User: The target is the tRNA(Arg) A34 adenosine deaminase TadA from Nocardiaceae.

Target sequence: MIKGEETHLRRAISLAEHAGRDGNRPFGAVIVDAGGATIAEGRNEVTSTGVVTAHAELVAITAAIDVGNGAELTGAAIYASGEPCPMCSAAIVWAGITRVVFGAAEPDFTAIIGGHPRFTLRCTEVLRSSDASITVSGPNLDDEALAPFRRHAVQIRRS

Starting minibinder: MSERVAFLLAFLVRVMRRHRAGLGPPPRDARRLRHVKEYARRRHAELHGDPEAGEEAVREMERAIEEGDVAALQRLLEETDR

Co-folded model of the target and the binder:
């Protein structure tokens, strides 16, 4: 992870906590343009909206477009609290995003919160199957990145 | 006026006109309105170093839509886009 990126990843983790408090799976994402400006944020909204594709990364990409920042997606970085699933990894390619930074790796957060169906196809495999040039950093922030998943697992057991 | 401000203003004026005609936004416009509000909230909180400034921006947007105040929408969006 490049120096200065921790702030953006911590914001994504904070959004993940918010999603968890709302009863969604605890995922957050932040998109930052090539100039360093945050152009969109997203959090998982699957349960609260009933939209099965409302993953944090996809919500963030859509939000950027909705507010007129669609052109700035090209060359942007996305900061995801958890490793992007195959759907979101493909969306990242199509958006023209060139850097992915994630917190918790999929095997680690799945060991905590479960979830089925489960893909074993990793984010880097999806990105590598495209002709896009995208750099990836992850996992990052160790237990800090896992905390929203642990809190969500406790919350689910008590409900 | 920047291209982004013009783009967002045209959208918000459409939302305002539908609201004043007693109509709700279509589902796609409802989602977009939520994203525009979240964008304004974040930008104003950042610009002023104060989360309450973000909430005030959203309340002003909602008031301007309710009252048909296009000039207020434009001023808000111009500040948001700084």

Expert: All structures and binding outcomes here are computed predictions, not laboratory measurements.

User: What does R32N do to the binder?

Expert: Arg32, on the binder's second helix, lies against the target's Asp66 and hydrogen-bonds to its backbone. The change is predicted to diminish binding greatly, so the starting design remains the parent sequence. The mutant cannot be placed reliably on the target. Asparagine is probably too short to make the same contacts, and it brings no positive charge to complement the aspartate.

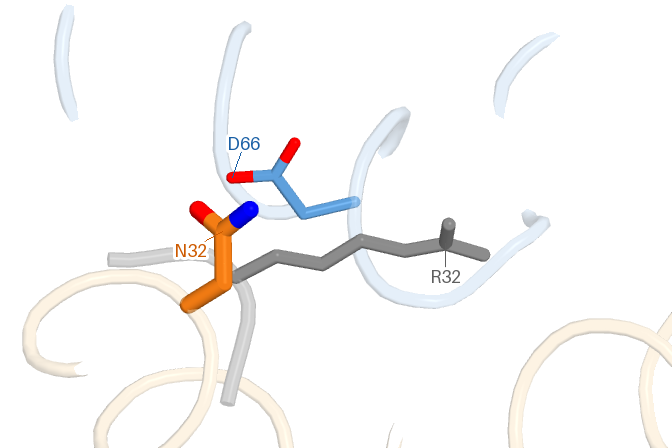
R32N is shown with the old side chain in gray, the new one in orange and the target's Asp66 in blue. Only one of the repeated predictions is pictured each time, with dashes for its possible hydrogen bonds; some don't hold up in repeat predictions, and the text doesn't count them.

User: What about R4M?

Expert: From the binder's first helix, Arg4 hydrogen-bonds to the target's Gly68 backbone and Asn69, and forms a salt bridge with its Glu72. The mutant ranks worse and is dropped. Its position on the target is uncertain, plausibly because methionine, though long, cannot replace those polar bonds.

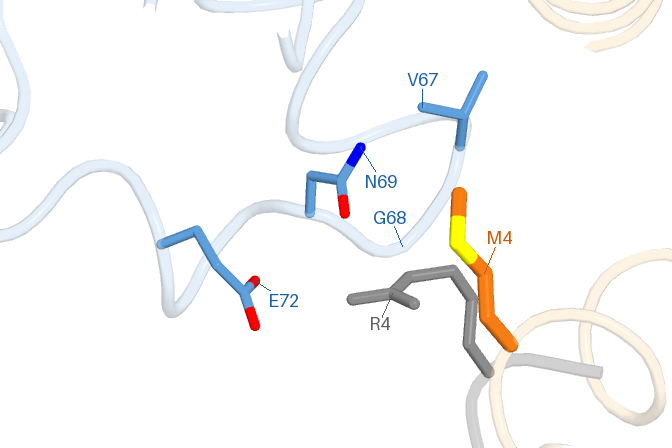
R4M is shown with the target's Val67, Gly68, Asn69 and Glu72.

User: And changing both arginines, with R4T+R32M?

Expert: In the parent sequence, Arg4 reaches the target's Gly68, Asn69 and Glu72, while Arg32 holds its Asp66. This pair ranks far worse and is not kept. No dependable binding mode emerges. Losing two charged hydrogen-bond donors is the likely cause, though the cost cannot be divided between these changes.

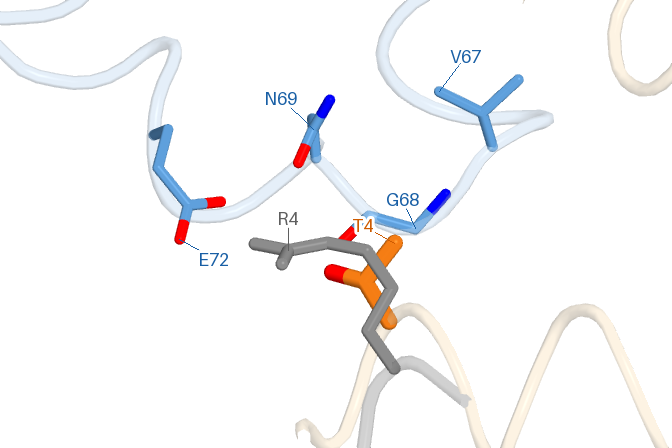
R4T is overlaid on the parent's pose, near the target's Val67, Gly68, Asn69 and Glu72.

User: How does R32N+H35L fare?

Expert: The binder's Arg32 contacts the target's Asp66. One helical turn along, His35 rests on the target's Thr62, Ala63 and Asp66 and hydrogen-bonds to that same aspartate. Replacing both is predicted to diminish binding sharply, and the parent sequence stays. The complex is too uncertain to read contacts from. R32N is already very damaging alone, so this says little about H35L.

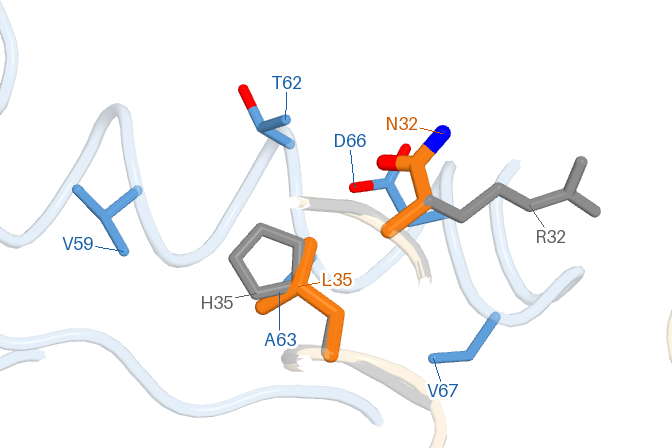
R32N+H35L is overlaid on the parent's pose, beside target residues including Thr62, Ala63 and Asp66.

User: What happens with F7I+Y39F?

Expert: Phe7, on the binder's first helix, touches the target's Gly68, and Tyr39, on the second, touches the target's Val67. The mutant ranks about the same and is not adopted. Ile7 makes no lasting contact, while Phe39 sits against the target's Ile39 and Val67. The binder's Arg4 also trades its bonds to the target's Asn69 and Glu72 for a hydrogen bond to the Val67 backbone. Neither the Phe7 ring nor the Tyr39 hydroxyl seems essential in this binder, although gains and losses could be cancelling.

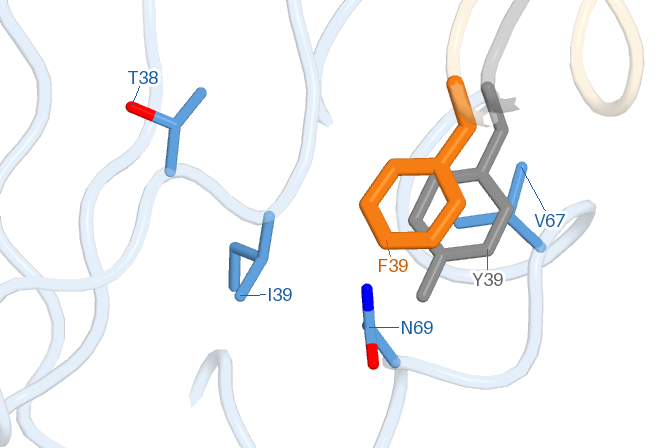
Y39F is shown with the target's Thr38, Ile39, Val67 and Asn69.

User: What does H35L do by itself?

Expert: The binder's His35 covers the target's Thr62, Ala63 and Asp66, with a hydrogen bond to Asp66. With leucine there, the design ranks far worse and is set aside. It finds no convincing position on the target. Leucine has neither the flat ring nor the polar nitrogens of histidine, which suggests that hydrophobic bulk is not enough at this site.

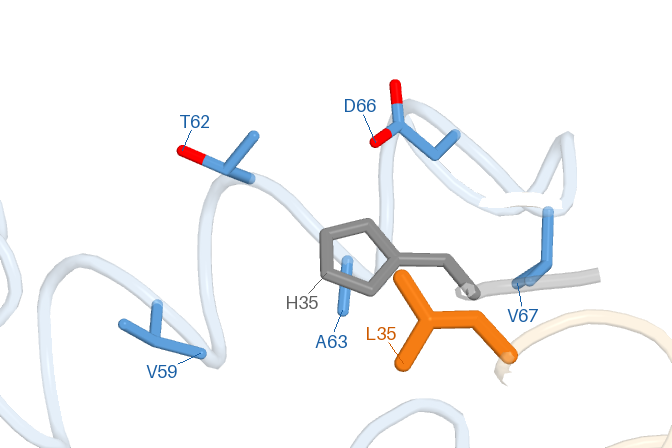
H35L is shown with the target's Val59, Thr62, Ala63, Asp66 and Val67.

User: And R42M?

Expert: Arg42, farther along the binder's second helix, leans on the target's Thr38 and Glu41 and hydrogen-bonds to the Thr38 backbone. This change is predicted to boost binding, and the mutant becomes the parent sequence. Met42 loses the hydrogen bond but still touches both residues. The binder's Tyr39 meanwhile gains contact with the target's Ile39 and a hydrogen bond to its Asn69. Arginine's long hydrocarbon stem may be the useful part here, and methionine may supply that while letting the nearby tyrosine settle better.

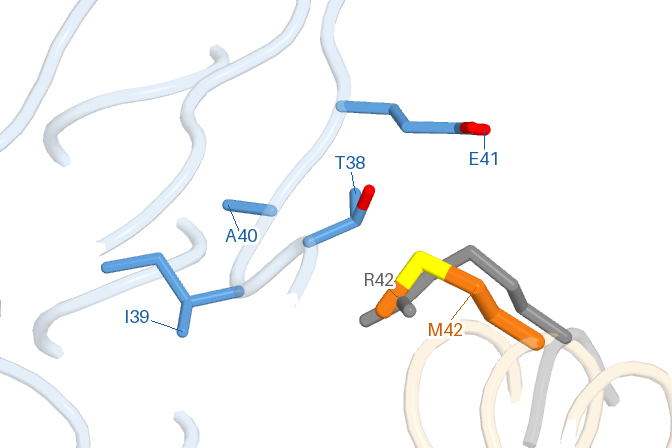
R42M is shown with the target's Thr38, Ile39, Ala40 and Glu41.

User: What does V36L do on that background?

Expert: Val36, on the binder's second helix, only grazes the target's Asp66 and Val67. Predicted binding is essentially unchanged, so the parent sequence keeps valine. The longer leucine does settle against the target's Val67, but that contact apparently adds little.

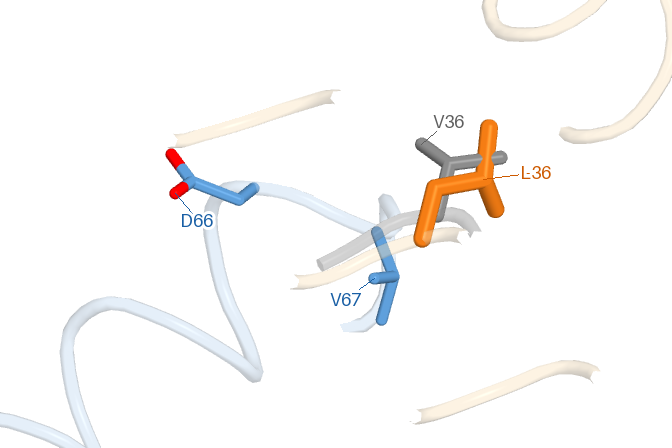
V36L is shown beside the target's Asp66 and Val67.

User: How about V36L+H44F?

Expert: The binder's Val36 skims the target's Asp66 and Val67, and His44, on the same binder helix, has no consistent contact with the target. The mutant ranks better, and both changes join R42M in the parent sequence. Leu36 again meets the target's Val67, and the binder's Arg4 gains a hydrogen bond to that residue's backbone. Since V36L alone is neutral, H44F seems to matter, by itself or in combination. Phe44 has no consistent target contact either, so its contacts do not explain the gain.

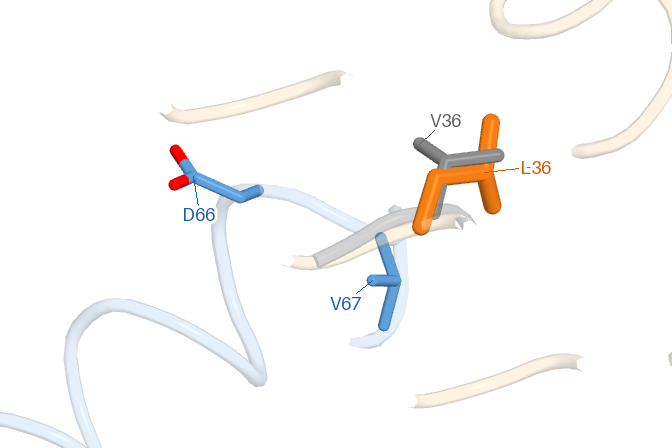
The V36L change of V36L+H44F is shown with the target's Asp66 and Val67.

User: What if L36V restores the valine?

Expert: The binder's Leu36 rests against the target's Val67. The reversal ranks about level with the parent sequence, which retains leucine. Valine once more only brushes the target's Asp66 and Val67. Because this mutant still carries Phe44, it points to H44F as the main source of the preceding gain, perhaps through an effect on the binder's own fold.

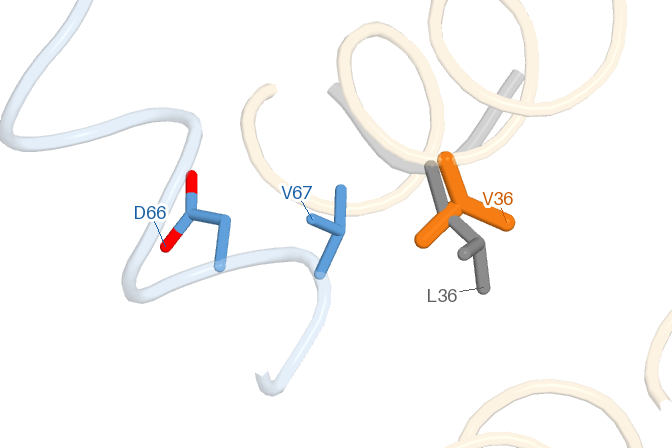
L36V is shown next to the target's Asp66 and Val67.

User: What is the effect of R31H?

Expert: In the current parent sequence, Arg31 on the second helix lies against the target's Thr62 and forms a salt bridge with its Asp66. The change is predicted to diminish binding severely and is discarded. His31 makes only glancing contact with that aspartate. Being shorter and mostly uncharged, histidine probably cannot stand in for either the packing or the charge pair.

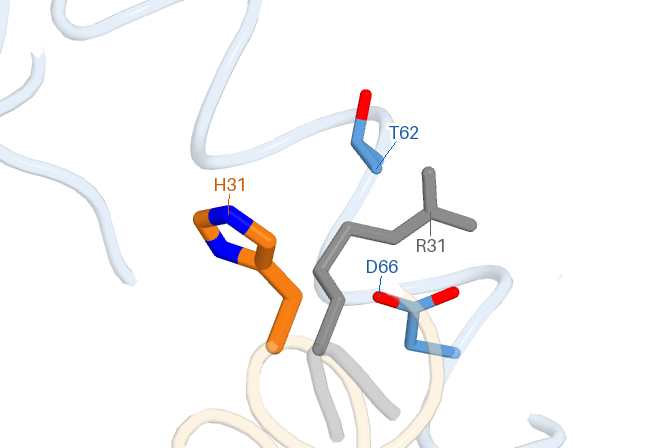
R31H is shown with the target's Thr62 and Asp66.

User: And H35F+Y39W?

Expert: The binder's His35 sits on the target's Thr62, Ala63 and Asp66, hydrogen-bonding to the last. The binder's Tyr39 touches the target's Ile39 and Val67 and hydrogen-bonds to its Asn69. This mutant ranks far worse, leaving the parent sequence in place.

Phe35 contacts the target's Val59, Ala63 and Asp66 without a hydrogen bond. Trp39 keeps the tyrosine's hydrophobic partners but bonds to the target's Thr38 backbone instead of Asn69. The binder's Arg31 loses touch with the target's Thr62, and the target's Arg43 gains a salt bridge to the binder's Glu38 but also comes near the like charge of the binder's Arg34. Losing the histidine's hydrogen bond would fit the H35L result, though the bulkier tryptophan may also contribute.

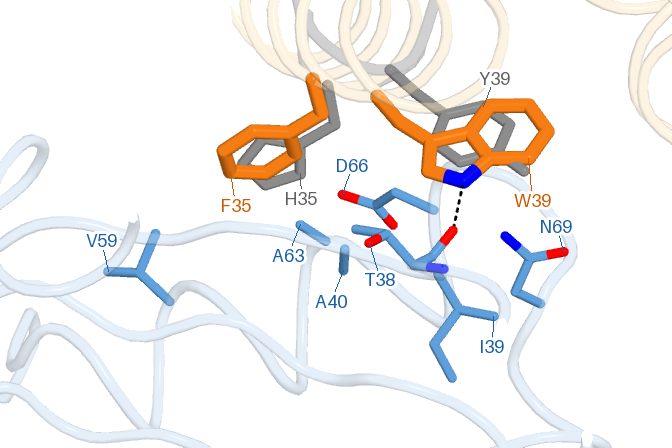
H35F+Y39W is shown among target residues including Thr38, Ile39, Val59, Ala63, Asp66 and Asn69.

User: What about R4L+L8M, on the binder's first helix?

Expert: Arg4 now lies against the target's Gly68 and hydrogen-bonds to its Val67 backbone and Asn69, while Leu8 touches the target's Val67. Together the changes are predicted to diminish binding greatly, and neither is kept. Leu4 stays against the target's Gly68 without the hydrogen bonds, and Met8 scarcely reaches its Asp66. The binder's Arg32 also loses the salt bridge it makes with Asp66 in the parent sequence. The missing polar bonds at position 4 echo R4M, but lost packing at position 8 could matter too.

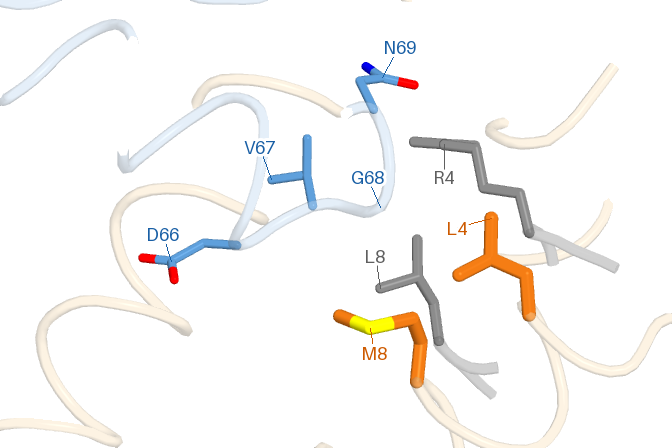
R4L+L8M is shown with the target's Asp66, Val67, Gly68 and Asn69.

User: How does L36M compare?

Expert: The binder's Leu36 contacts the target's Val67. Methionine ranks worse, so leucine stays. Met36 still reaches that valine, but the salt bridge between the binder's Arg32 and the target's Asp66 disappears. Since both valine and leucine are tolerated at position 36, the longer, more flexible methionine may be disturbing the arginine one turn away.

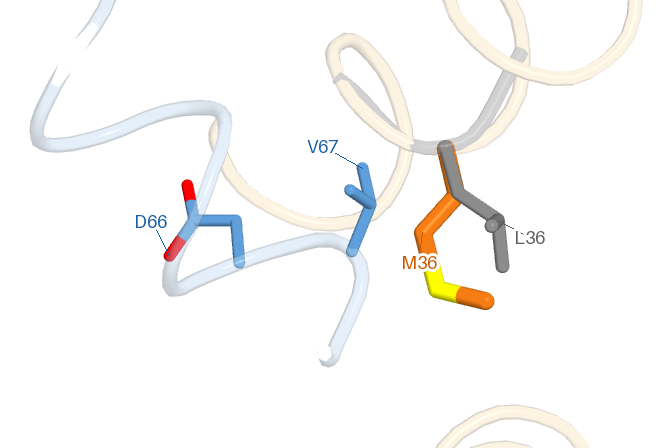
L36M is shown beside the target's Asp66 and Val67.

User: What happens with R4Q+M42K?

Expert: The binder's Arg4 engages the target's Val67, Gly68 and Asn69, and its Met42 lies on the target's Thr38 and Glu41. The pair ranks far worse and is not carried forward. There is no trustworthy pose to inspect. Glutamine can hydrogen-bond but lacks arginine's reach and charge, while lysine returns a positive charge to a site where methionine outranks arginine. Either or both could be responsible.

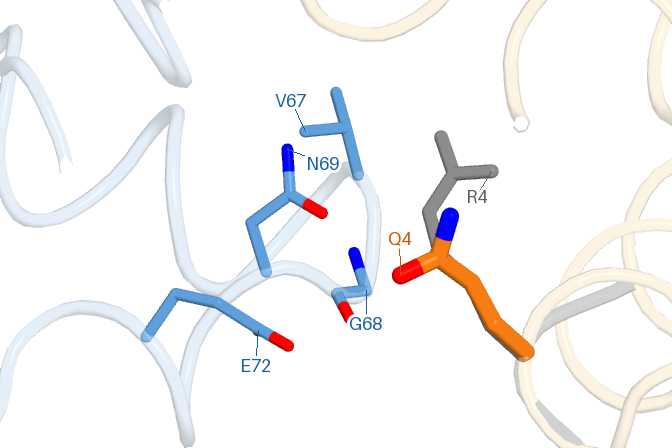
R4Q is overlaid on the parent's pose, near the target's Val67, Gly68, Asn69 and Glu72.

User: And A10R+Y39F?

Expert: Ala10, on the binder's first helix, makes no regular contact with the target. The binder's Tyr39 touches the target's Ile39 and Val67 and hydrogen-bonds to its Asn69. These changes are predicted to diminish binding strongly, and the parent sequence stands. The mutant's placement is unreliable, so contacts cannot settle why. Y39F is tolerated in F7I+Y39F, but the tyrosine in that earlier parent has no bond to Asn69. Its hydroxyl may matter more now, or Arg10 may disrupt the binder.

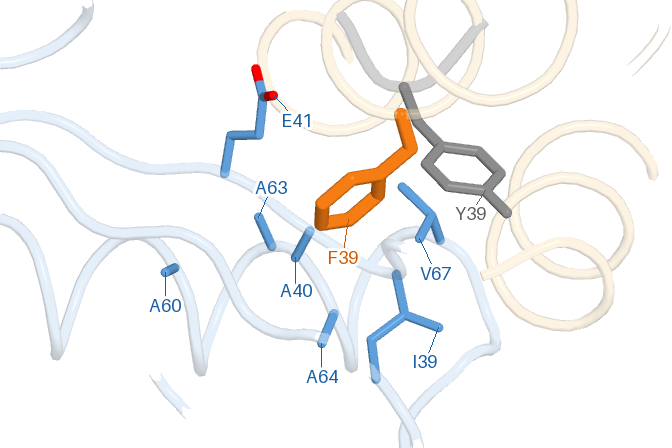
Y39F is overlaid on the parent's pose, among target residues including Ile39, Glu41, Ala63 and Val67.

User: Which design is best overall?

Expert: It is the one carrying V36L+R42M+H44F, which ranks far better than the start and has a confidently predicted interface.

Final sequence: MSERVAFLLAFLVRVMRRHRAGLGPPPRDARRLRHLKEYARMRFAELHGDPEAGEEAVREMERAIEEGDVAALQRLLEETDR

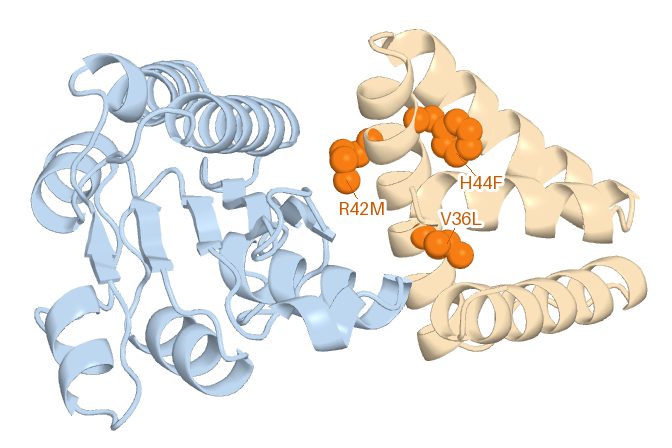
The whole final complex is shown with the target in pale blue, the binder in pale orange and the side chains that differ from the start as orange spheres.

User: What does this target want from a binder?

Expert: The predictions favor a polar cluster around Asp66 on the target's helix: arginines at binder positions 31 and 32 for salt bridges, and histidine at 35 for packing and a hydrogen bond. They also favor arginine at binder position 4, bonding to the target's Val67 backbone and Asn69.

Beside that cluster, they favor hydrophobic contact. The binder's Leu8, Leu36 and Tyr39 surround the target's Val67, though valine serves about as well at 36, and the tyrosine also reaches the target's Ile39 and Asn69. At binder position 42, methionine is preferred to arginine against the target's Thr38 and Glu41. Phenylalanine at 44 appears helpful without any steady contact.

The changes to avoid are those that shorten or neutralize the binder's Arg4, Arg31 or Arg32, make position 35 purely hydrophobic, or put methionine at 36. L8M, A10R, Y39W, M42K and, in the later parent sequence, Y39F appear in poorly ranked pairs, so their individual effects remain uncertain.